Researcher: The surface this binder covers is a stretch of beta strand and a neighbouring helix on ribosomal protein L11 methyltransferase, from a termite gut metagenome. The sequence may be just one domain.

The target: MNYLEFTFHTIPSTEIIHDVLSAVLGEVGFDSFMEHECGIKGYIPKEAFNKEAMEEALRDFPLDDVRISYIWQEAEDKDWNEEWEKNRQ

The starting nanobody: EVKLVESGGGLVQPGGSLRLSCAASGSIFPPLVMGWYRQTPGKQRDLVADINIGGGTLYGDSVKGRFTISRDNTKNTVYLQMNSLKPEDTAVYYCYGMFFIRDTYWGQGTQVTVSS

This is the structural model for those sequences.
């Protein structure tokens, strides 16, 4: 199954905010998560991904004063350092 | 103040091509995500394509294989090459740029009309 890996960053970055974020993302089809220093990584099958649903849920995030940003890439056969190096040229 | 300036819309015959451009100004830092949505009257906006700062892309199902999104991070500009245009591609195309979910900026929209 082909997955998208999202890297979510939050400001502020706390365990409570990450837990709430994981719950919100689970409601829109993300099926697994990993802790990340400034946020979380989330995984969703490409076929289940609905960008508008995800963004609506994040706009309605239940905690105030939380800033959320994200990037994504395909989870299989990807070298994450290579992607960052391309972007930083 | 961040501002998005769109260009390249217009009238084109079926099977034709257009290239849309959108430049973000008023910020030193490029948006993490830039892209395009489109909207026809009475319908919700549909994702056309977006691209993140690292080069990852997403396309709407109806445009896969016909449209290509790219970006130039040194110019804070996103491009949409639209090939093999169909009448159902007729819509107002909105550029957007996102720094954070609640910090997203939209262009005013540019009309694309595909008609014989």
């Amino acid at each position: 199954m082909n997955y998208l890996e999202f890297t979510f960053h939050t400001i502020p970055s706390t365990e409570i905010i990450h837990d709430v974020l994981s719950a919100v993302l689970g409601e829109v089809g993300f099926d697994s998560f990993m802790e990340h220093e400034c946020g979380i990584k989330g995984y969703i099958p490409k076929e289940a991904f609905n960008k508008e649903a995800m963004e609506e849920a994040l706009r309605d995030f239940p905690l105030d004063d939380v800033r959320i940003s994200y990037i994504w890439q395909e989870a299989e056969d990807k070298d994450w350092n290579e992607e960052w190096e391309k972007n930083r040229q | 103040e961040v501002k998005l300036v769109e260009s390249g819309g217009g009238l084109v015959q079926p099977g034709g091509s257009l290239r849309l451009s959108c430049a973000a100004s008023g910020s030193i830092f490029p948006p993490l995500v830039m892209g395009w949505y489109r909207q026809t009257p009475g319908k919700q906006r549909d994702l056309v394509a977006d691209i993140n700062i690292g080069g990852g892309t997403l396309y709407g199902d109806s445009v896969k294989g016909r449209f290509t999104i790219s970006r130039d991070n040194t110019k804070n500009t996103v491009y949409l090459q639209m090939n093999s245009l169909k009448p159902e591609d007729t819509a107002v195309y909105y550029c957007y740029g996102m720094f954070f979910i609640r910090d997203t900026y939209w262009g005013q929209g540019t009309q694309v009309t595909v008609s014989s």

Modeller: All structures and binding effects here are computed, not measured. Numbering is sequential along each chain, with no antibody scheme. The starting design has no reliably predicted placement on the target.

Researcher: The first candidate has N52I in the binder's CDR2 and I101L in CDR3. Is that an upgrade?

Modeller: No, a predicted downgrade. One mutation replaces a polar amide with a hydrocarbon and the other moves a branch point. Neither design docks convincingly, so contacts cannot explain the loss.

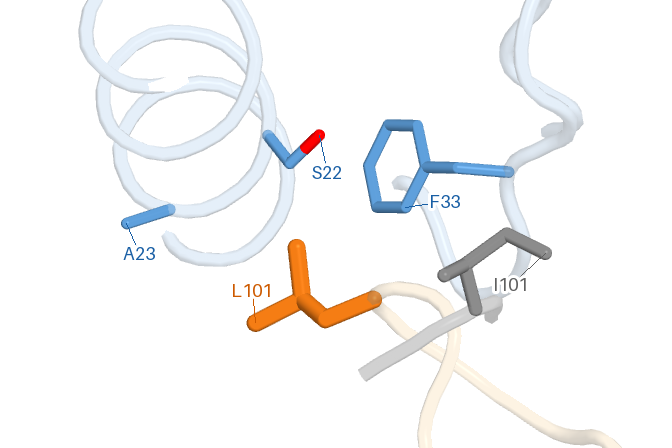
I101L near target S22, A23 and F33, with the old binder laid onto the new pose; the old side chain is gray, the new one orange and the target's residues blue. The close-ups each come from a single predicted structure, whose polar contacts are dashed; some don't hold up in repeat predictions, and the text doesn't count them.

Researcher: If the starting design acquires D50E in CDR2, which way does binding move?

Modeller: Downward, the prediction says. Glutamate keeps the charge and adds reach, but the placement stays uncertain and offers no explanation.

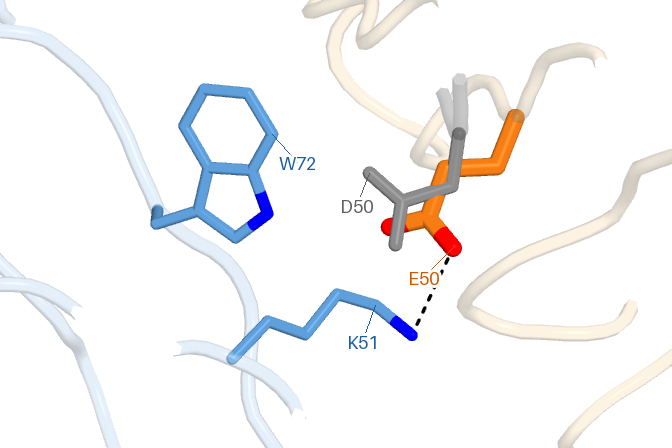
D50E with target K51 and W72.

Researcher: Up, down or flat after Y96R and I101V, both in CDR3?

Modeller: Predicted binding goes far up, and this becomes the best design so far. A defined complex appears. The binder's R96 forms a salt bridge with target E55, though it also lies near the like-charged K51. Binder V101 nestles against target L58, R59, I68 and Y70, and its backbone hydrogen-bonds to that of I68. A compact hydrophobic side chain plausibly suits this spot between helix and strand, but the mutations arrive together, so neither gets sole credit.

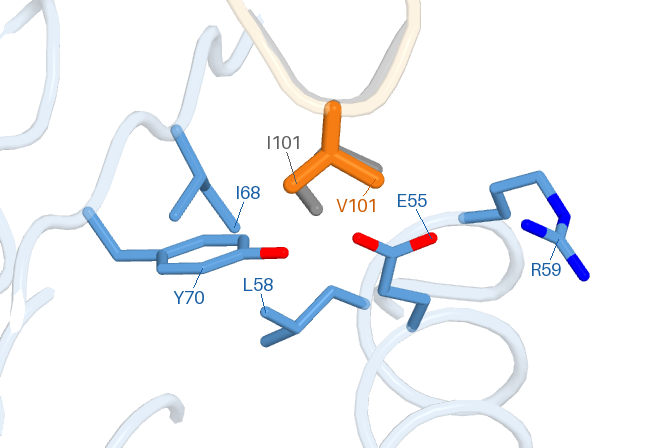
I101V with target E55, L58, R59, I68 and Y70.

Researcher: Might adding D50L and F100L, in CDR2 and CDR3, make it bind more poorly?

Modeller: Yes, far poorer binding is expected, with no dependable pose left. Binder D50 pairs with target K51 and rests against W72, while binder F100 lies across target I11, R67, I68 and S69. Leucines remove both the charge and the flat ring, and either loss could matter.

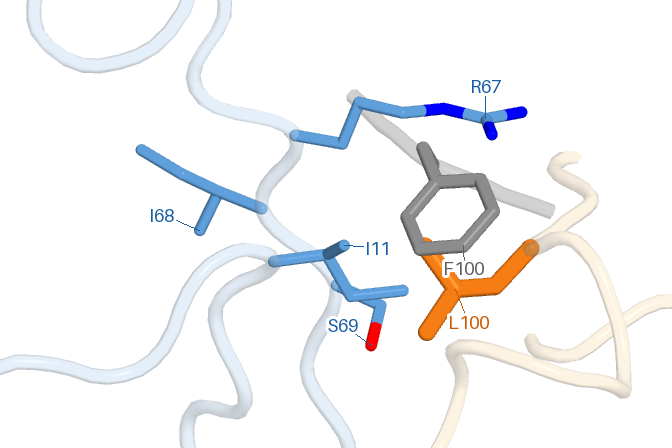
F100L with target I11, R67, I68 and S69, the variant laid onto the earlier design's pose.

Researcher: Will T57K in CDR2, with V101A, let the binder engage more strongly?

Modeller: No, much less strongly in the model. Binder T57 makes a backbone hydrogen bond to target W72, which K57 only grazes. A101 keeps the backbone bond to target I68, but of valine's packing partners only target L58 remains. Alanine probably underfills the site. New contacts from binder L58 to target K51, and binder R102 to the target's V66 backbone, do not compensate.

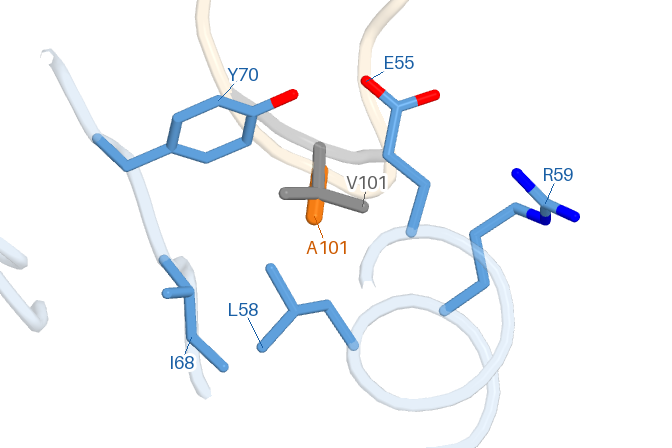
V101A with target E55, L58, R59, I68 and Y70.

Researcher: What do the binder mutations L58I and F100N do to the strength of the complex?

Modeller: They are predicted to weaken it greatly, and the docking becomes unreliable. The binder's own L58, in CDR2, sits against target L4, F49 and W72. Isoleucine branches closer to the backbone and may fit that hydrophobic patch poorly, while asparagine at 100 replaces a broad ring with a small polar group. Their effects cannot be separated.

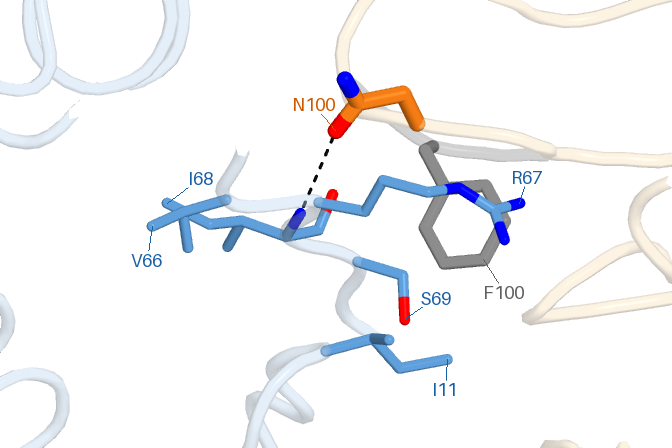
F100N with target I11, V66, R67, I68 and S69.

Researcher: Is D50F with L58Y an upgrade for the binder's CDR2?

Modeller: No, a large predicted downgrade, without a trustworthy placement. Aromatic rings might seem good company for target F49 and W72, but phenylalanine cannot replace the salt bridge to target K51, and the added bulk may crowd the patch.

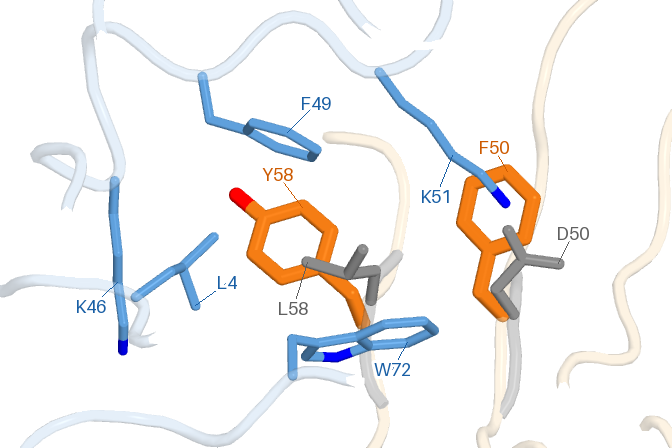
L58Y and D50F with target L4, K46, F49, K51 and W72, the variant laid onto the earlier design's pose.

Researcher: Suppose the best design so far acquires G56S in CDR2 along with R96Y. Where does binding go?

Modeller: Steeply downward, most likely; the model no longer settles on a pose. Restoring tyrosine removes the salt bridge to target E55, which suggests that arginine contributes. But binder G56, which only brushes target W72, may give the loop a flexibility that serine restricts.

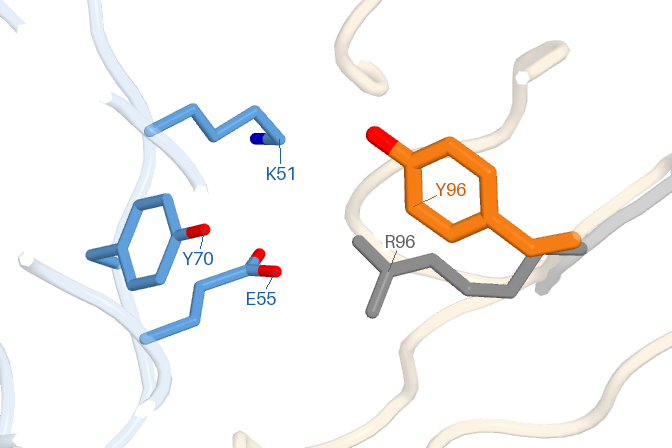
R96Y with target K51, E55 and Y70.

Researcher: Up, down or flat after the binder's L58G alone?

Modeller: Far down in the prediction, with no clear placement. This candidate isolates the position. Glycine leaves no side chain to meet target L4, F49 and W72, and it loosens the backbone, so the leucine appears to be an anchor.

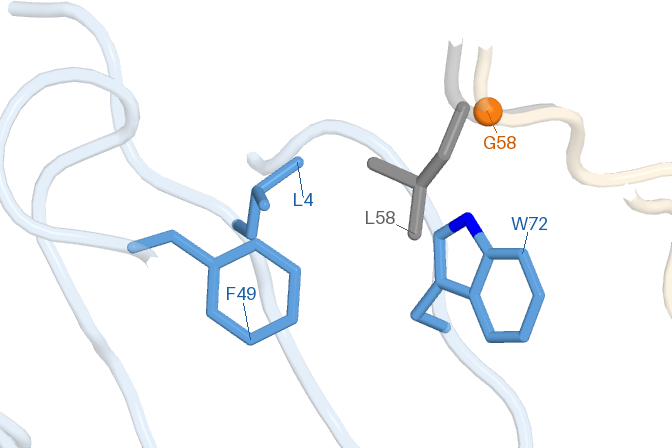
L58G with target L4, F49 and W72.

Researcher: Might the V101P variant bind more poorly?

Modeller: Yes, it is expected to bind much more poorly, and its pose is unresolved. Proline lacks a backbone NH and constrains the chain. That probably disrupts the backbone pairing with target I68, along with valine's fit against target L58, R59 and Y70.

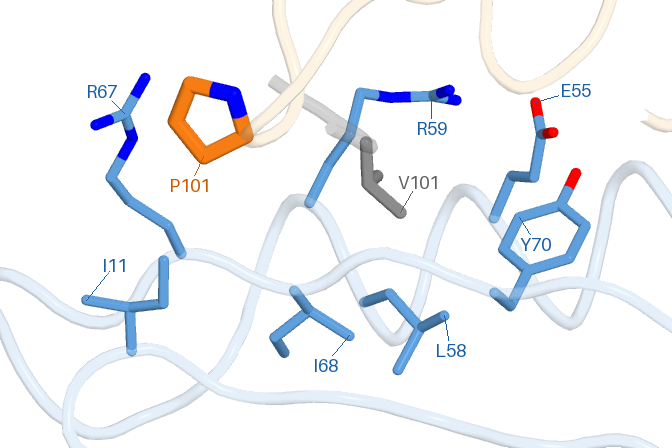
V101P with target I11, E55, L58, R59, R67, I68 and Y70, the variant laid onto the earlier design's pose.

Researcher: Will G54L in CDR2 and D103E in CDR3 give stronger engagement?

Modeller: Yes, stronger by prediction, and both carry forward into the new best design so far. Binder G54 has no consistent contact, whereas L54 rests on target I71. Binder D103 hardly reaches target R67, whereas the longer E103 forms a salt bridge with it. Binder R102 also gains a hydrogen bond to the target's V66 backbone. Any of these could contribute.

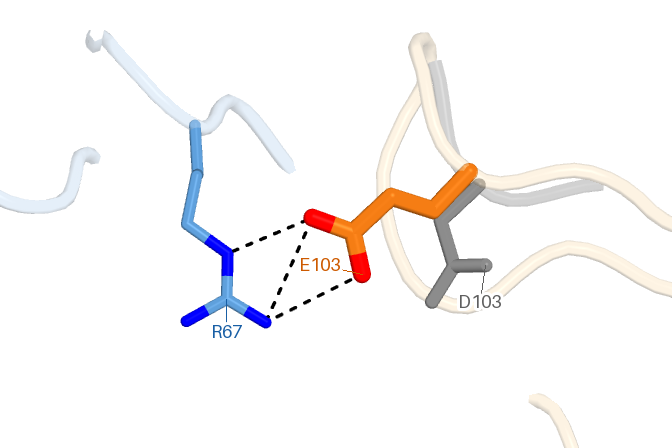
D103E with target R67.

Researcher: What does F100W do to the complex?

Modeller: It sharply weakens predicted binding and leaves the placement in doubt. Tryptophan is still aromatic, so the surface formed by target I11, R67, I68 and S69 seems to favor phenylalanine's particular size and shape.

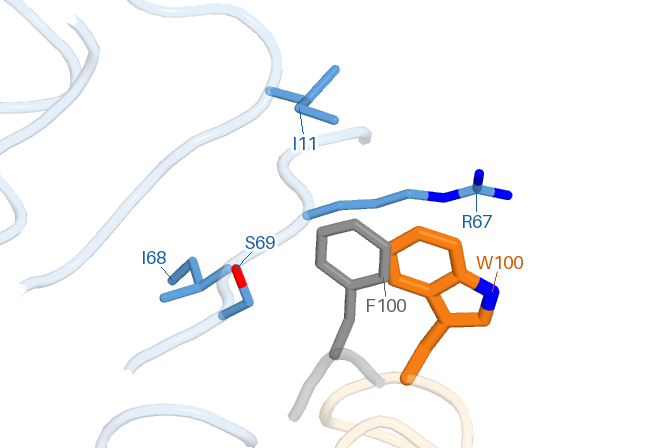
F100W with target I11, R67, I68 and S69.

Researcher: Is V33I in CDR1 an upgrade?

Modeller: No, more of a predicted sidegrade, so valine stays. Isoleucine keeps the contact with target W72 and reaches Y70 too. There seems to be room for the extra carbon, but touching more of the target brings no clear gain.

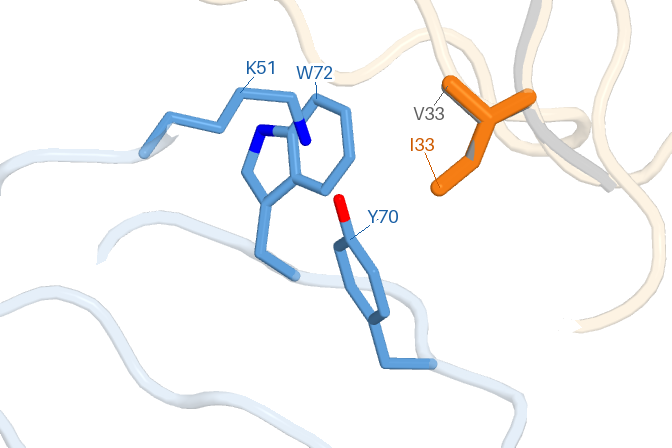
V33I with target K51, Y70 and W72.

Researcher: If the binder acquires L32F in CDR1 and L58E, which way does binding move?

Modeller: Downward, according to the model. F32 lies against target S69, which L32 only skims. Binder L58 contacts target F49, K51 and W72 at this stage; E58 keeps W72 and forms a salt bridge with K51, but loses F49. The charge pair may not repay the lost hydrophobic contact, though F32 could share the blame.

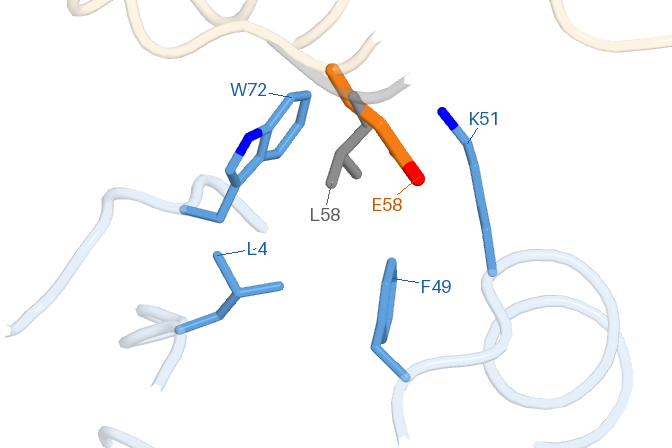
L58E with target L4, F49, K51 and W72.

Researcher: Up, down or flat after R96H and R102E in CDR3?

Modeller: Far down, as computed, and the binder docks another way. H96 loses the salt bridge to target E55 and finds no lasting partner. Binder R102 lies against target R59 and hydrogen-bonds to the backbone of R59, F61 and V66, while E102 only grazes target E55 and Y70. Glutamate normally cannot donate such bonds, which may be part of the loss.

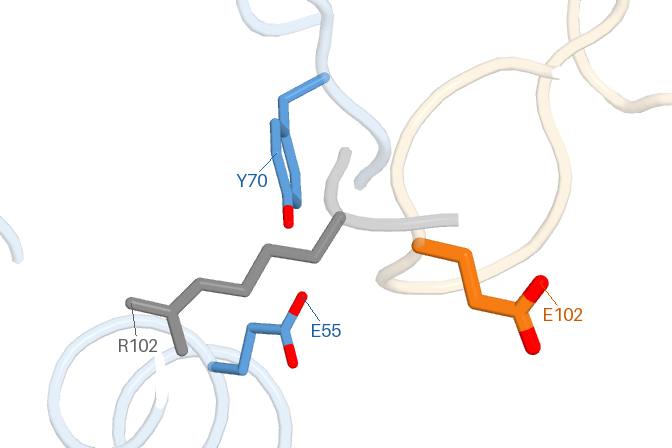
R102E with target E55 and Y70, the old binder laid onto the new pose.

Researcher: Might R102Q by itself bind more poorly?

Modeller: No, it is expected to bind better, and it becomes the best design so far. Q102 trades arginine's contacts for hydrogen bonds to the backbone of target L58 and I68, and it leans on R67. Glutamine can still donate hydrogen bonds, and being neutral it may sit more comfortably near the target's positive R59 and R67.

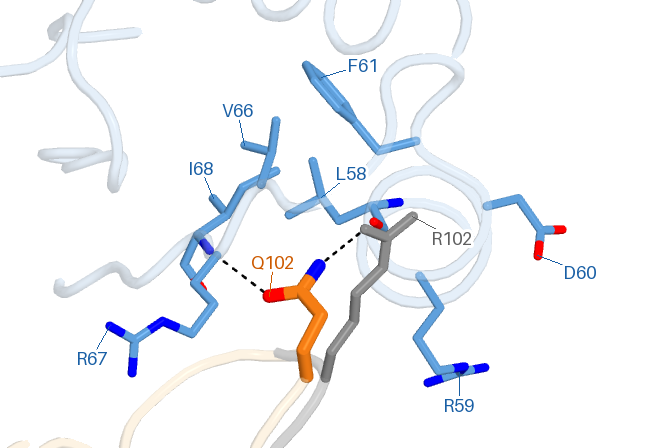
R102Q with target L58, R59, D60, F61, V66, R67 and I68.

Researcher: Will D50L with V101T let it engage more strongly?

Modeller: No, far less strongly by prediction, and no credible pose remains. Leucine again removes the salt bridge to target K51. Threonine has valine's shape but would put a hydroxyl against target L58 and Y70, where hydrocarbon probably fits better. Either mutation could be responsible.

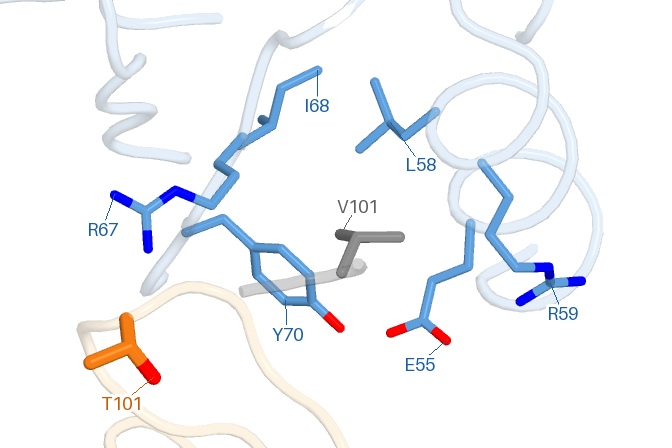
V101T with target E55, L58, R59, R67, I68 and Y70, the variant laid onto the earlier design's pose.

Researcher: Which design comes out best overall?

Modeller: The one carrying G54L, Y96R, I101V, R102Q and D103E. It is predicted to bind far better than the start, with a confidently modelled interface.

Its sequence: EVKLVESGGGLVQPGGSLRLSCAASGSIFPPLVMGWYRQTPGKQRDLVADINILGGTLYGDSVKGRFTISRDNTKNTVYLQMNSLKPEDTAVYYCRGMFFVQETYWGQGTQVTVSS

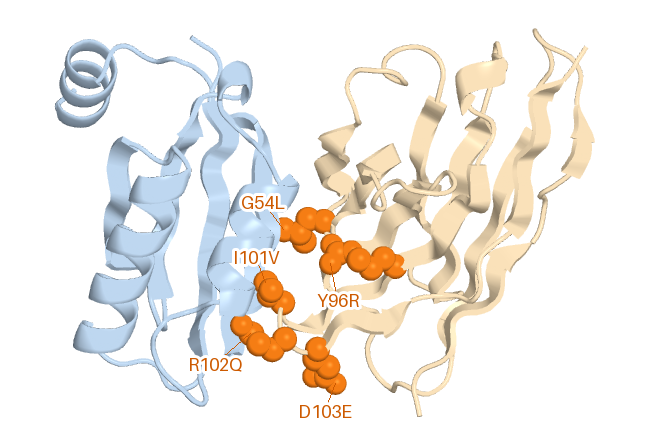
The whole final complex, with the target pale blue, the binder pale orange and the side chains that differ from the start as orange spheres.

Researcher: So what does this target want from a binder?

Modeller: The predictions favor a close fit along the target's strand from R67 to W72. In the binder's CDR3, that means phenylalanine at 100, a compact hydrophobic valine at 101 with its backbone paired to target I68, and a neutral glutamine at 102 bonding to the target's backbone. Binder M98 adds contact with target Y70.

Around target W72, they favor binder V33, N52, T57 and especially L58, which also meets target L4 and F49, with binder L54 covering target I71. On the helix they favor complementary charges: binder D50 for target K51, which also hydrogen-bonds to the framework's Y37, and binder R96 for target E55. Support for these charges comes mostly from paired mutations, and binder E103's salt bridge is not among the final design's main contacts.

The clearest things to avoid in the binder are glycine at 58, tryptophan at 100 and proline at 101, each very damaging alone in the predictions. Paired mutations also argue against removing the charges at 50 and 96, shrinking 100 or 101, making either polar, or placing a negative charge at 102.